Engineer: This nanobody covers a helical face and the adjoining loops of an ArsC family protein.

The target sequence is: MNIQIFGTKKSFDTKKAQRYFKERRIKFQFIDLKEKGMSKGELESVMRCVGGIDGVLDRDAKDQDTVALITYLAESQKFEKLLENQQVLREPIVRNGRQATVGYQPDVWKGWE

The starting nanobody is: QVQLVESGGGMVQPGGSLRLSCAASGFTFSKRFMSWVRRAPGKGPEWVSTIEPDGNEKYYADSVKGRFTISRDNAKNTLYLQMNSLKPEDTALYYCARFRRSRRGRGPYLHWGQGTQVTVSS

Folding the sequences together gives this model.
């Protein structure tokens, strides 16, 4: 297993994800999105697992202007804008190699063994 | 209350130009993304352009790139759309808009004014 958890320290579900893996003694890397964003390759990989931009965009994010802009942009322009504005990503994003989930997904993580 | 009042529409021949204005009040204009949206006869709303709060970043629908320029004057709480090389397909009711809070399970939606009519015809 090669677990990475992307989120913010303020997110309840991000904290729950960290606790899930800690309690099971599974090593993971926590990446604080306020300090370090996902790379282009990382975000592309996650999007392939979860149904593209619709799977990763938090439509309830505080920055509703950016959510709306990304929604209205042509499809070819959406990714770059999302990569620049990761405050509108859903949390947590959990990667295991080529596998990924968005949100608190313990039933999926159980199957990763 | 939020008010958005558009003006500057009119009738113009193809290839002509118009400049639309939008007077905004009832919110902190300088902190908000502002947009133009249009509604052609018998069609739903079409996003045209968005400008960020400081005016540095501007975004356009492919159908208007290179012909339309969005701008803002935060000191006057005014949004502008310079429309050049107008085509008959630009005929529409043009609205000044700002984005509003998304409802869960729905996309974000626009709060807009009453609109100003642009008619491009020979």
């Amino acid at each position: 297993m090669n677990i990475q958890i992307f989120g913010t320290k303020k997110s309840f579900d991000t904290k729950k994800a960290q606790r899930y893996f800690k309690e099971r003694r599974i090593k993971f890397q926590f990446i604080d999105l306020k300090e370090k964003g996902m790379s282009k390759g990382e975000l592309e990989s996650v999007m392939r697992c979860v149904g593209g931009i619709d799977g990763v965009l938090d439509r309830d994010a505080k920055d509703q202007d950016t959510v709306a802009l990304i929604t209205y942009l042509a499809e070819s322009q959406k990714f770059e804008k999302l990569l620049e504005n990761q405050q509108v990503l859903r949390e947590p994003i959990v990667r295991n190699g080529r596998q990924a989930t968005v949100g608190y997904q313990p039933d999926v993580w159980k199957g990763w063994e | 209350q939020v008010q958005l009042v558009e003006s500057g529409g009119g009738m113009v021949q193809p290839g002509g130009s118009l400049r639309l204005s939008c007077a905004a009040s009832g919110f902190t204009f300088s902190k908000r993304f502002m947009s133009w949206v249009r509604r052609a006869p018998g069609k739903g709303p079409e996003w045209v352009s968005t400008i960020e709060p400081d005016g540095n970043e501007k975004y356009y629908a492919d159908s208007v790139k290179g012909r339309f320029t969005i701008s803002r004057d935060n000191a006057k709480n005014t949004l502008y759309l310079q429309m050049n090389s107008l085509k008959p397909e630009d005929t529409a009711l043009y609205y000044c808009a700002r984005f509003r809070r998304s409802r869960r399970g729905r996309g974000p939606y626009l709060h807009w004014g009453q609109g100003t009519q642009v008619t491009v015809s020979s």

Numbering runs sequentially along each chain, with no antibody scheme. How do the two meet?

Analyst: The binder's Phe33, Trp47, Thr50, Tyr59, Phe99 and Pro108 cover a largely hydrophobic patch formed by the target's Ala68, Leu69, Thr71, Tyr72 and Leu73. Around it, binder Arg32 forms a salt bridge with target Asp65, and binder Ser102 hydrogen-bonds to target Arg59 and Gln64. All structures and outcomes here are computed predictions, untested by experiment.

Engineer: With the starting design as the baseline, does the Y59R/R106M variant hold onto the target as well as before?

Analyst: No, it is predicted to hold on far less well. Binder Tyr59, in CDR2, lies against target Leu69, Leu73 and Lys81 and hydrogen-bonds to that lysine, while Arg106 in CDR3 only grazes target Arg59. The variant has no reliable pose. A positive charge beside Lys81 is a plausible cause, but the mutations aren't separated.

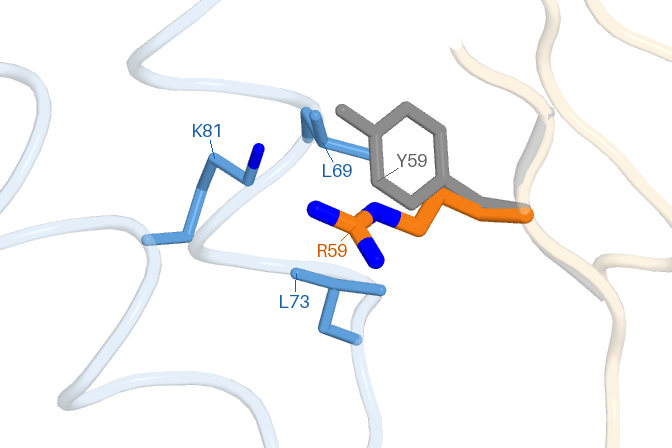
Y59R is laid onto the earlier design's pose near target Leu69, Leu73 and Lys81, with the old side chain gray, the new one orange and target residues blue. Only one of the repeated predictions is pictured each time, with dashes for its possible hydrogen bonds; the text follows the consensus of the predictions, so the two can differ.

Engineer: Can F99W/P108F out-bind the baseline?

Analyst: No, its predicted binding falls far short. In CDR3, Phe99 rests on target Asp65, Ala68 and Tyr72, and Pro108 on Ala68 and Thr71. Both replacements are larger and may crowd the helix, though the variant can't be placed with confidence.

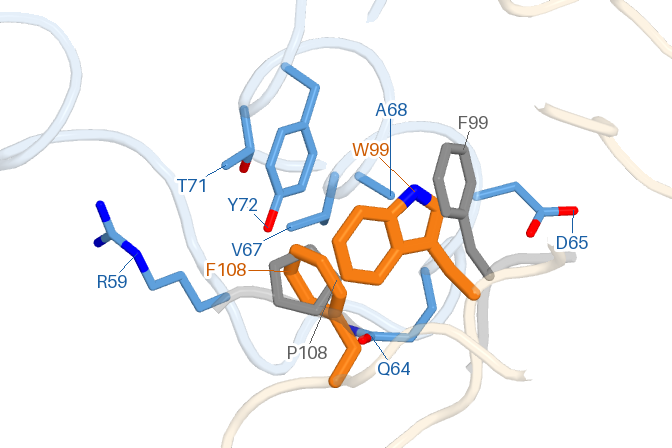
F99W/P108F is shown with target residues including Asp65, Ala68, Thr71 and Tyr72.

Engineer: Would Y59I/R101K count as affinity-maturing?

Analyst: No, it sharply erodes predicted affinity. Isoleucine is hydrophobic but lacks the ring and hydroxyl that binder Tyr59 offers the target's leucines and Lys81. Arg101, in CDR3, only brushes target Gln64. That makes the tyrosine the likelier loss, but no dependable pose supports the inference.

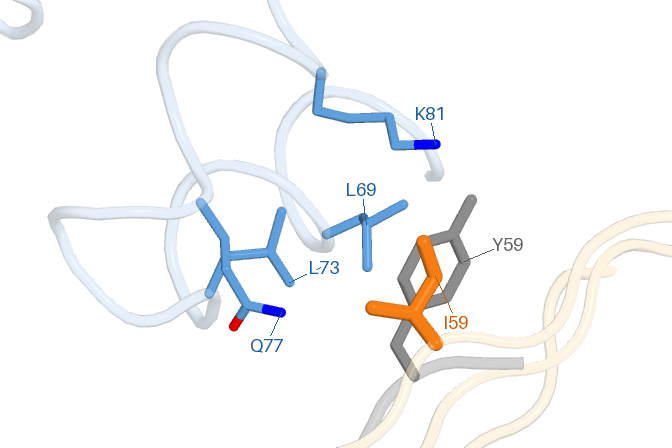
Y59I is shown with target Leu69, Leu73, Gln77 and Lys81.

Engineer: Can you tell me whether Y59F/F99Y damages the interface?

Analyst: Yes, binding is expected to suffer badly, and the bound arrangement becomes uncertain. Binder position 59 loses the hydroxyl that can bond to target Lys81, while position 99 gains one where it may be buried against the helix. Either could be costly, even with both rings kept.

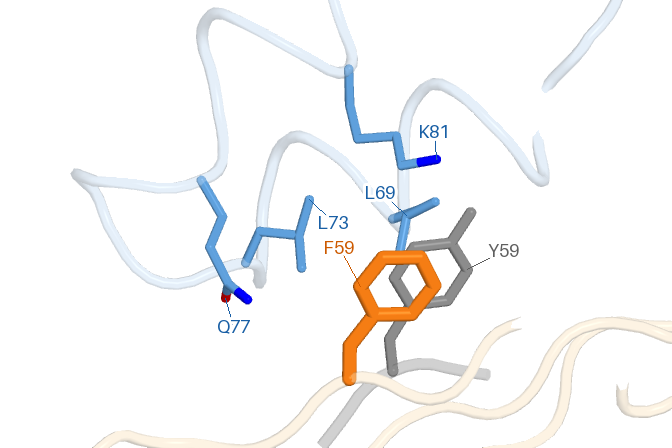
Y59F appears beside target Leu69, Leu73, Gln77 and Lys81.

Engineer: Is P108M worse at binding than the baseline?

Analyst: Yes, it is predicted to be worse. Binder Pro108 fits against target Ala68 and Thr71, and its ring restricts the backbone. A long, flexible methionine may lose both the fit and the loop shape, though there is no trustworthy pose to inspect.

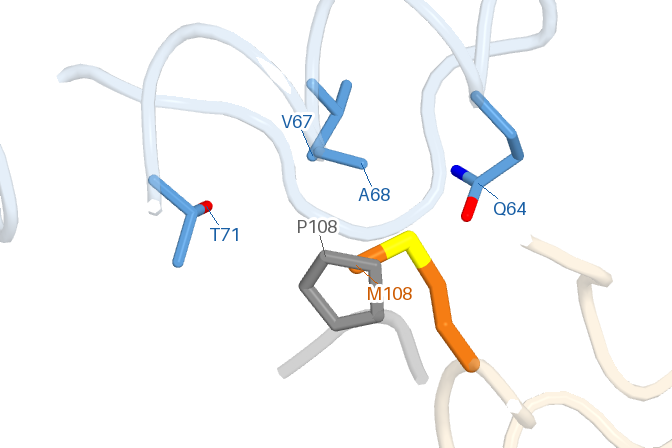
P108M is shown with target Gln64, Val67, Ala68 and Thr71.

Engineer: Is binding impaired by L110P?

Analyst: Not at all; predicted binding is enhanced, and this becomes the baseline. Leu110, in CDR3, scarcely reaches target Tyr72, and the proline makes no lasting contact. Elsewhere, binder Glu52 gains a salt bridge with target Lys81. The benefit seems indirect, perhaps from a stiffer loop that adjusts how the nanobody sits.

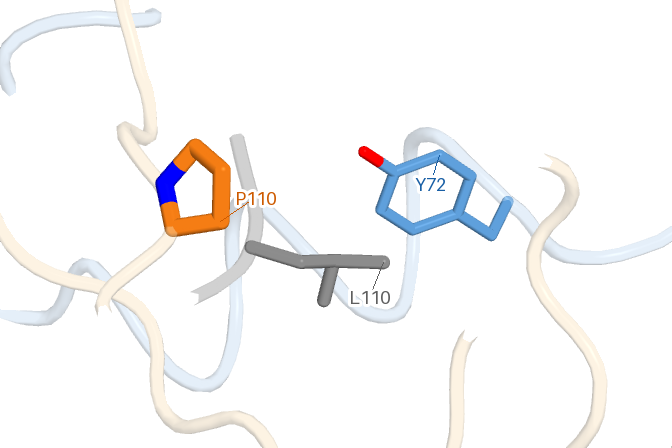
L110P is shown with target Tyr72.

Engineer: Does the design hold on as well with Y109F added?

Analyst: Yes, about as well in the prediction, so the baseline keeps Tyr109. Either ring at this CDR3 position only skims target Gln64, which suggests the hydroxyl contributes little to the interface.

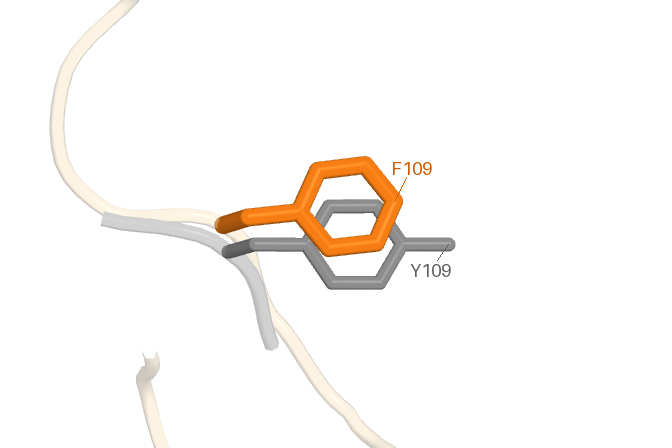
Y109F is shown with no target residue close enough to be drawn.

Engineer: Can E57Y out-bind the baseline?

Analyst: No, its modelled binding falls far short. Glu57, in CDR2, has no stable contact with the target, and the variant yields no convincing pose, so the contacts don't explain this result.

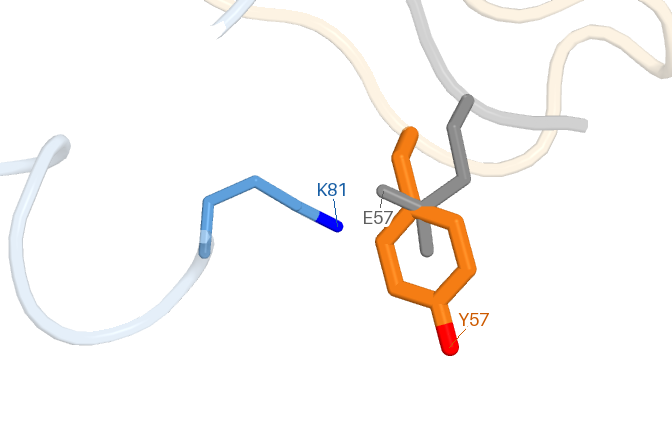
E57Y is shown with target Lys81.

Engineer: Would R100I/G107D be considered affinity-maturing?

Analyst: Yes, it improves predicted affinity, and both CDR3 mutations join L110P in the baseline. Gly107's backbone hydrogen bond to target Asp60 gives way to an aspartate that forms a salt bridge with target Arg59 and leans on Thr71. Binder position 100 just brushes target Gln64 before and after. Binder Arg101 also gains a hydrogen bond to the backbone of target Ala61, and the backbone of binder Gly105 bonds to target Asp60, while the Glu52 bridge disappears. Charge pairing with Arg59 is an appealing explanation, but Ile100 may contribute too.

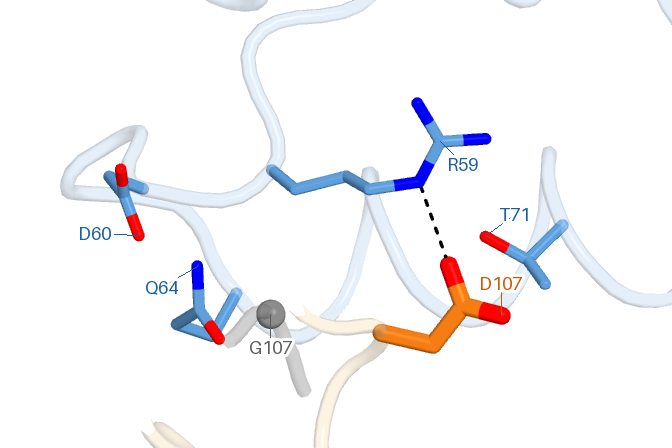
G107D is shown with target Arg59, Asp60, Gln64 and Thr71.

Engineer: Does P108E damage the interface?

Analyst: Yes, predicted binding suffers greatly. In this baseline, binder Pro108 sits on target Val67 and Ala68, a nonpolar spot ill suited to a charge, and glutamate finds no steady partner. The hydrogen bonds from binder Arg101 and Gly105 to the target's Asp60–Ala61 loop also vanish, suggesting that proline positions its neighbours.

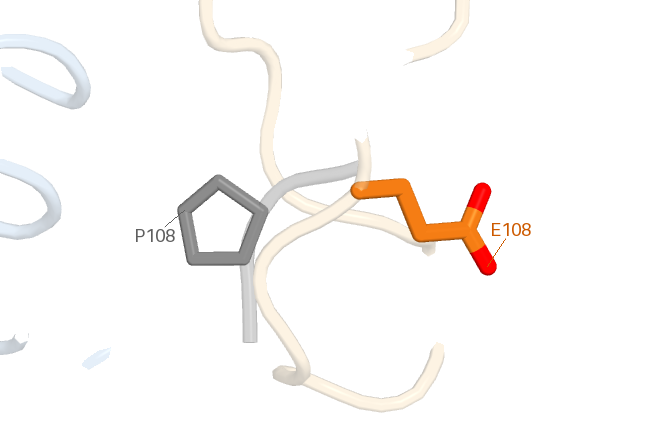
P108E is shown with the old binder laid onto the new pose and no target residue near enough to draw.

Engineer: Is the G105A variant worse at binding than the baseline?

Analyst: Yes, it is computed to be far worse. Binder Gly105, in CDR3, reaches target Asp60 through a backbone hydrogen bond. Glycine allows turns that other residues strain to adopt, so even a methyl group might distort the loop, though the variant's placement is too uncertain to tell.

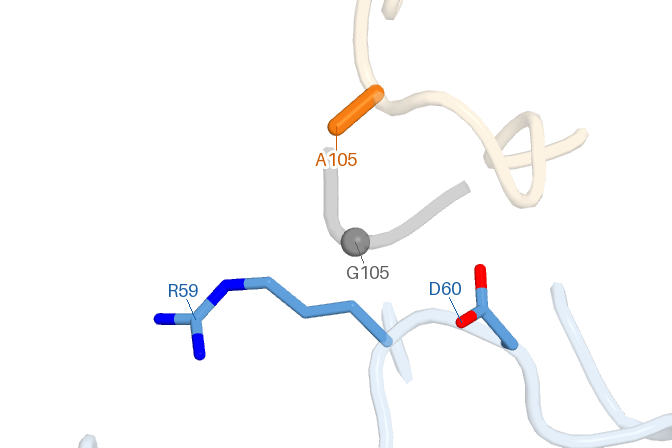
G105A is laid onto the earlier design's pose beside target Arg59 and Asp60.

Engineer: Is binding impaired by F33Y/F99D?

Analyst: Yes, it is predicted to be severely impaired, with no credible pose. Phe33, in CDR1, covers target Asp65 and Leu69 and bonds to Asp65 through its backbone, while binder Phe99 lies on target Ala68 and Tyr72. Aspartate replaces that ring with a negative charge near Asp65, which seems unfavorable, but the added hydroxyl at position 33 may also matter.

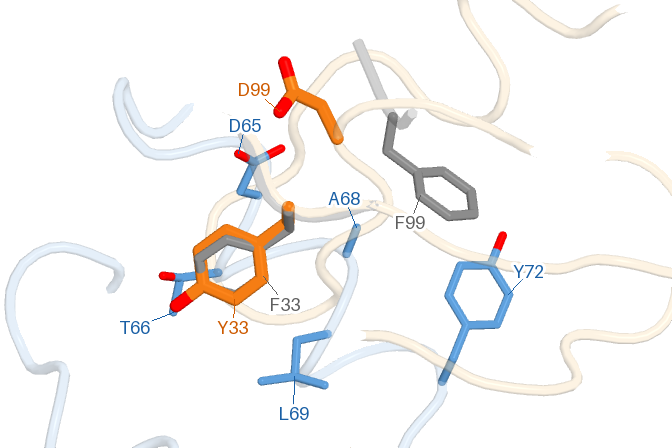
F33Y/F99D is laid onto the earlier design's pose near target Asp65, Ala68, Leu69 and Tyr72.

Engineer: Does G105E/D107G still hold onto the target as well?

Analyst: No, it is expected to hold on less well. Binder position 105 loses its bond to target Asp60. Returning position 107 to glycine trades the Arg59 salt bridge and Thr71 contact for backbone hydrogen bonds with target Arg59 and Asp60. Binder Arg106 gains a salt bridge to Asp60, but Arg101 lets go of target Ala61. The new contacts apparently don't make up for the old.

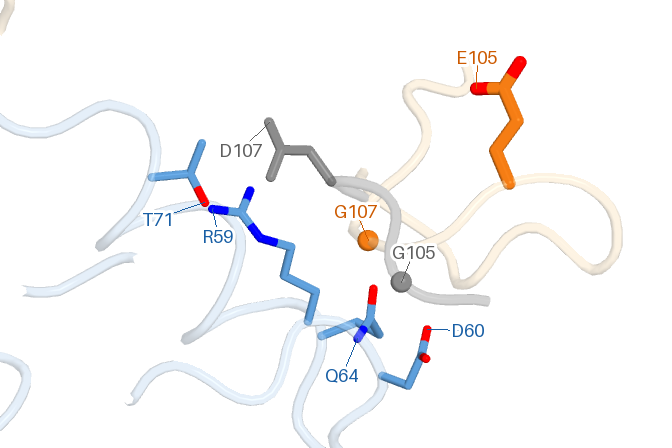
G105E/D107G is shown with target Arg59, Asp60, Gln64 and Thr71.

Engineer: Can F99V/P108E out-bind the baseline?

Analyst: No, it falls far short in predicted binding. Binder Val99 keeps target Ala68 and meets Gln64 but gives up Tyr72. Glu108 leaves target Val67 and Ala68 and only grazes Thr71 and Tyr72. Binder Arg101 and Gly105 again lose their bonds to the target loop. P108E alone fares very poorly too, so valine's own effect is unclear.

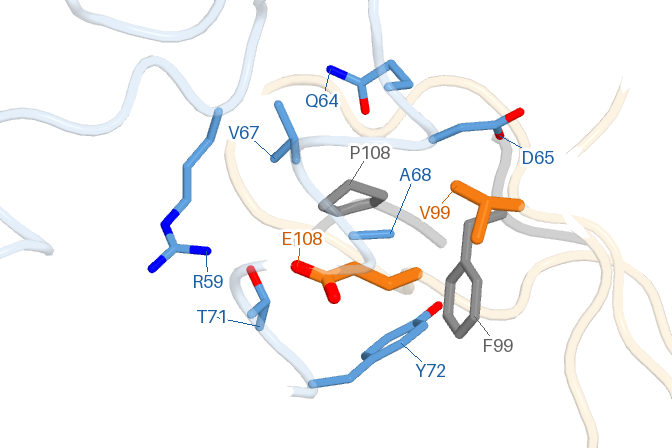
F99V/P108E is shown with target residues including Gln64, Val67, Ala68, Thr71 and Tyr72.

Engineer: Would P108V be an affinity-maturing mutation?

Analyst: No, it greatly erodes computed affinity. Proline's close fit on target Val67 and Ala68 becomes a glancing contact with Ala68 and Tyr72. The links from binder Arg101 to target Ala61, Gly105 to Asp60 and Asp107 to Arg59 all go. Valine is also small and nonpolar, so proline's backbone constraint is probably what matters.

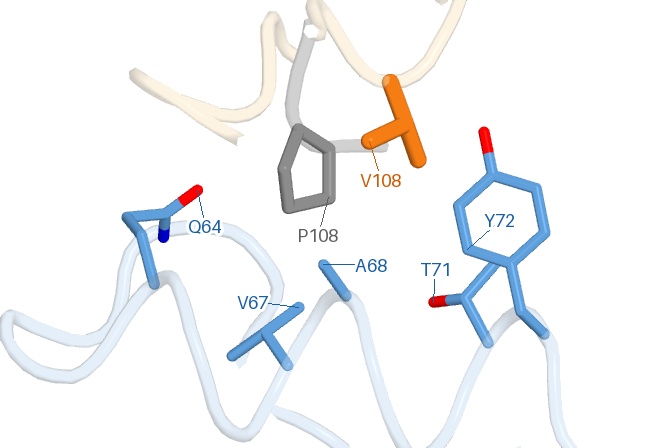
P108V is shown with target Gln64, Val67, Ala68, Thr71 and Tyr72.

Engineer: Can you tell me whether F99M/R101D harms the interface?

Analyst: Yes, modelled binding suffers heavily, and no clear pose emerges. Methionine removes the binder's flat ring from target Ala68 and Tyr72. Binder Arg101 lies along target Gln64 and bonds to the backbone of Asp60 and Ala61, whereas aspartate is shorter, can't donate such bonds and may repel Asp60. Either mutation could be responsible.

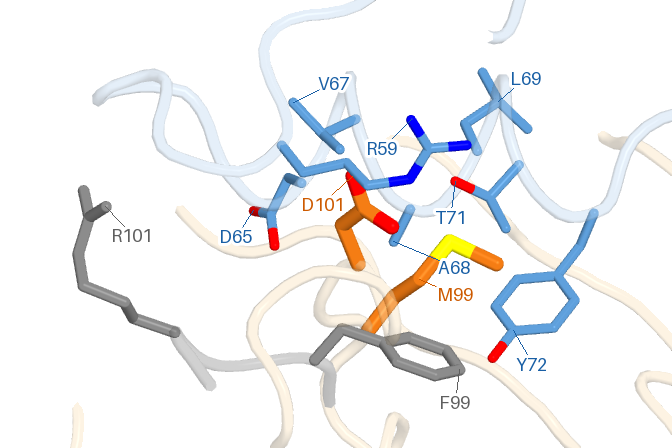
F99M/R101D is laid onto the earlier design's pose with target residues including Arg59, Asp65, Ala68 and Tyr72.

Engineer: Which design comes out best overall?

Analyst: The one carrying R100I/G107D/L110P. It is predicted to bind far better than the start, with moderate confidence in its modelled interface.

Its sequence is: QVQLVESGGGMVQPGGSLRLSCAASGFTFSKRFMSWVRRAPGKGPEWVSTIEPDGNEKYYADSVKGRFTISRDNAKNTLYLQMNSLKPEDTALYYCARFIRSRRGRDPYPHWGQGTQVTVSS

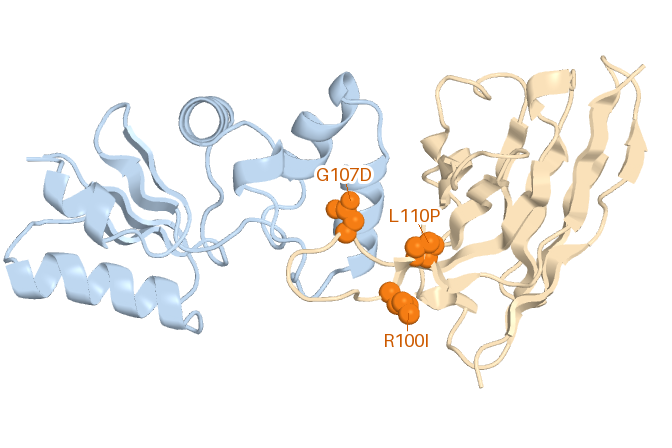
The whole final complex has the target pale blue, the binder pale orange and the side chains that differ from the start as orange spheres.

Engineer: What does this target want from a binder?

Analyst: The predictions favor a largely aromatic cover for the target's helical face: binder Phe33 and Thr50 on Leu69, Trp47 and Phe99 on Tyr72, and Tyr59 across Leu69 and Leu73 with a hydrogen bond to Lys81. At the edge they favor complementary polar partners: binder Arg32 for target Asp65, Asp107 for Arg59, and Arg101 for the Asp60–Ala61 backbone. CDR3 shape appears to matter too, with glycine at 105, proline at 108 against target Val67 and Ala68, and proline at 110 helping indirectly.

They argue against replacing Pro108 or Gly105, or putting tyrosine in place of Glu57 despite its lack of steady contact. Every variant altering Tyr59 or Phe99 also fares far worse, though always with another mutation present, so the cautious choice is to keep both rings as they are.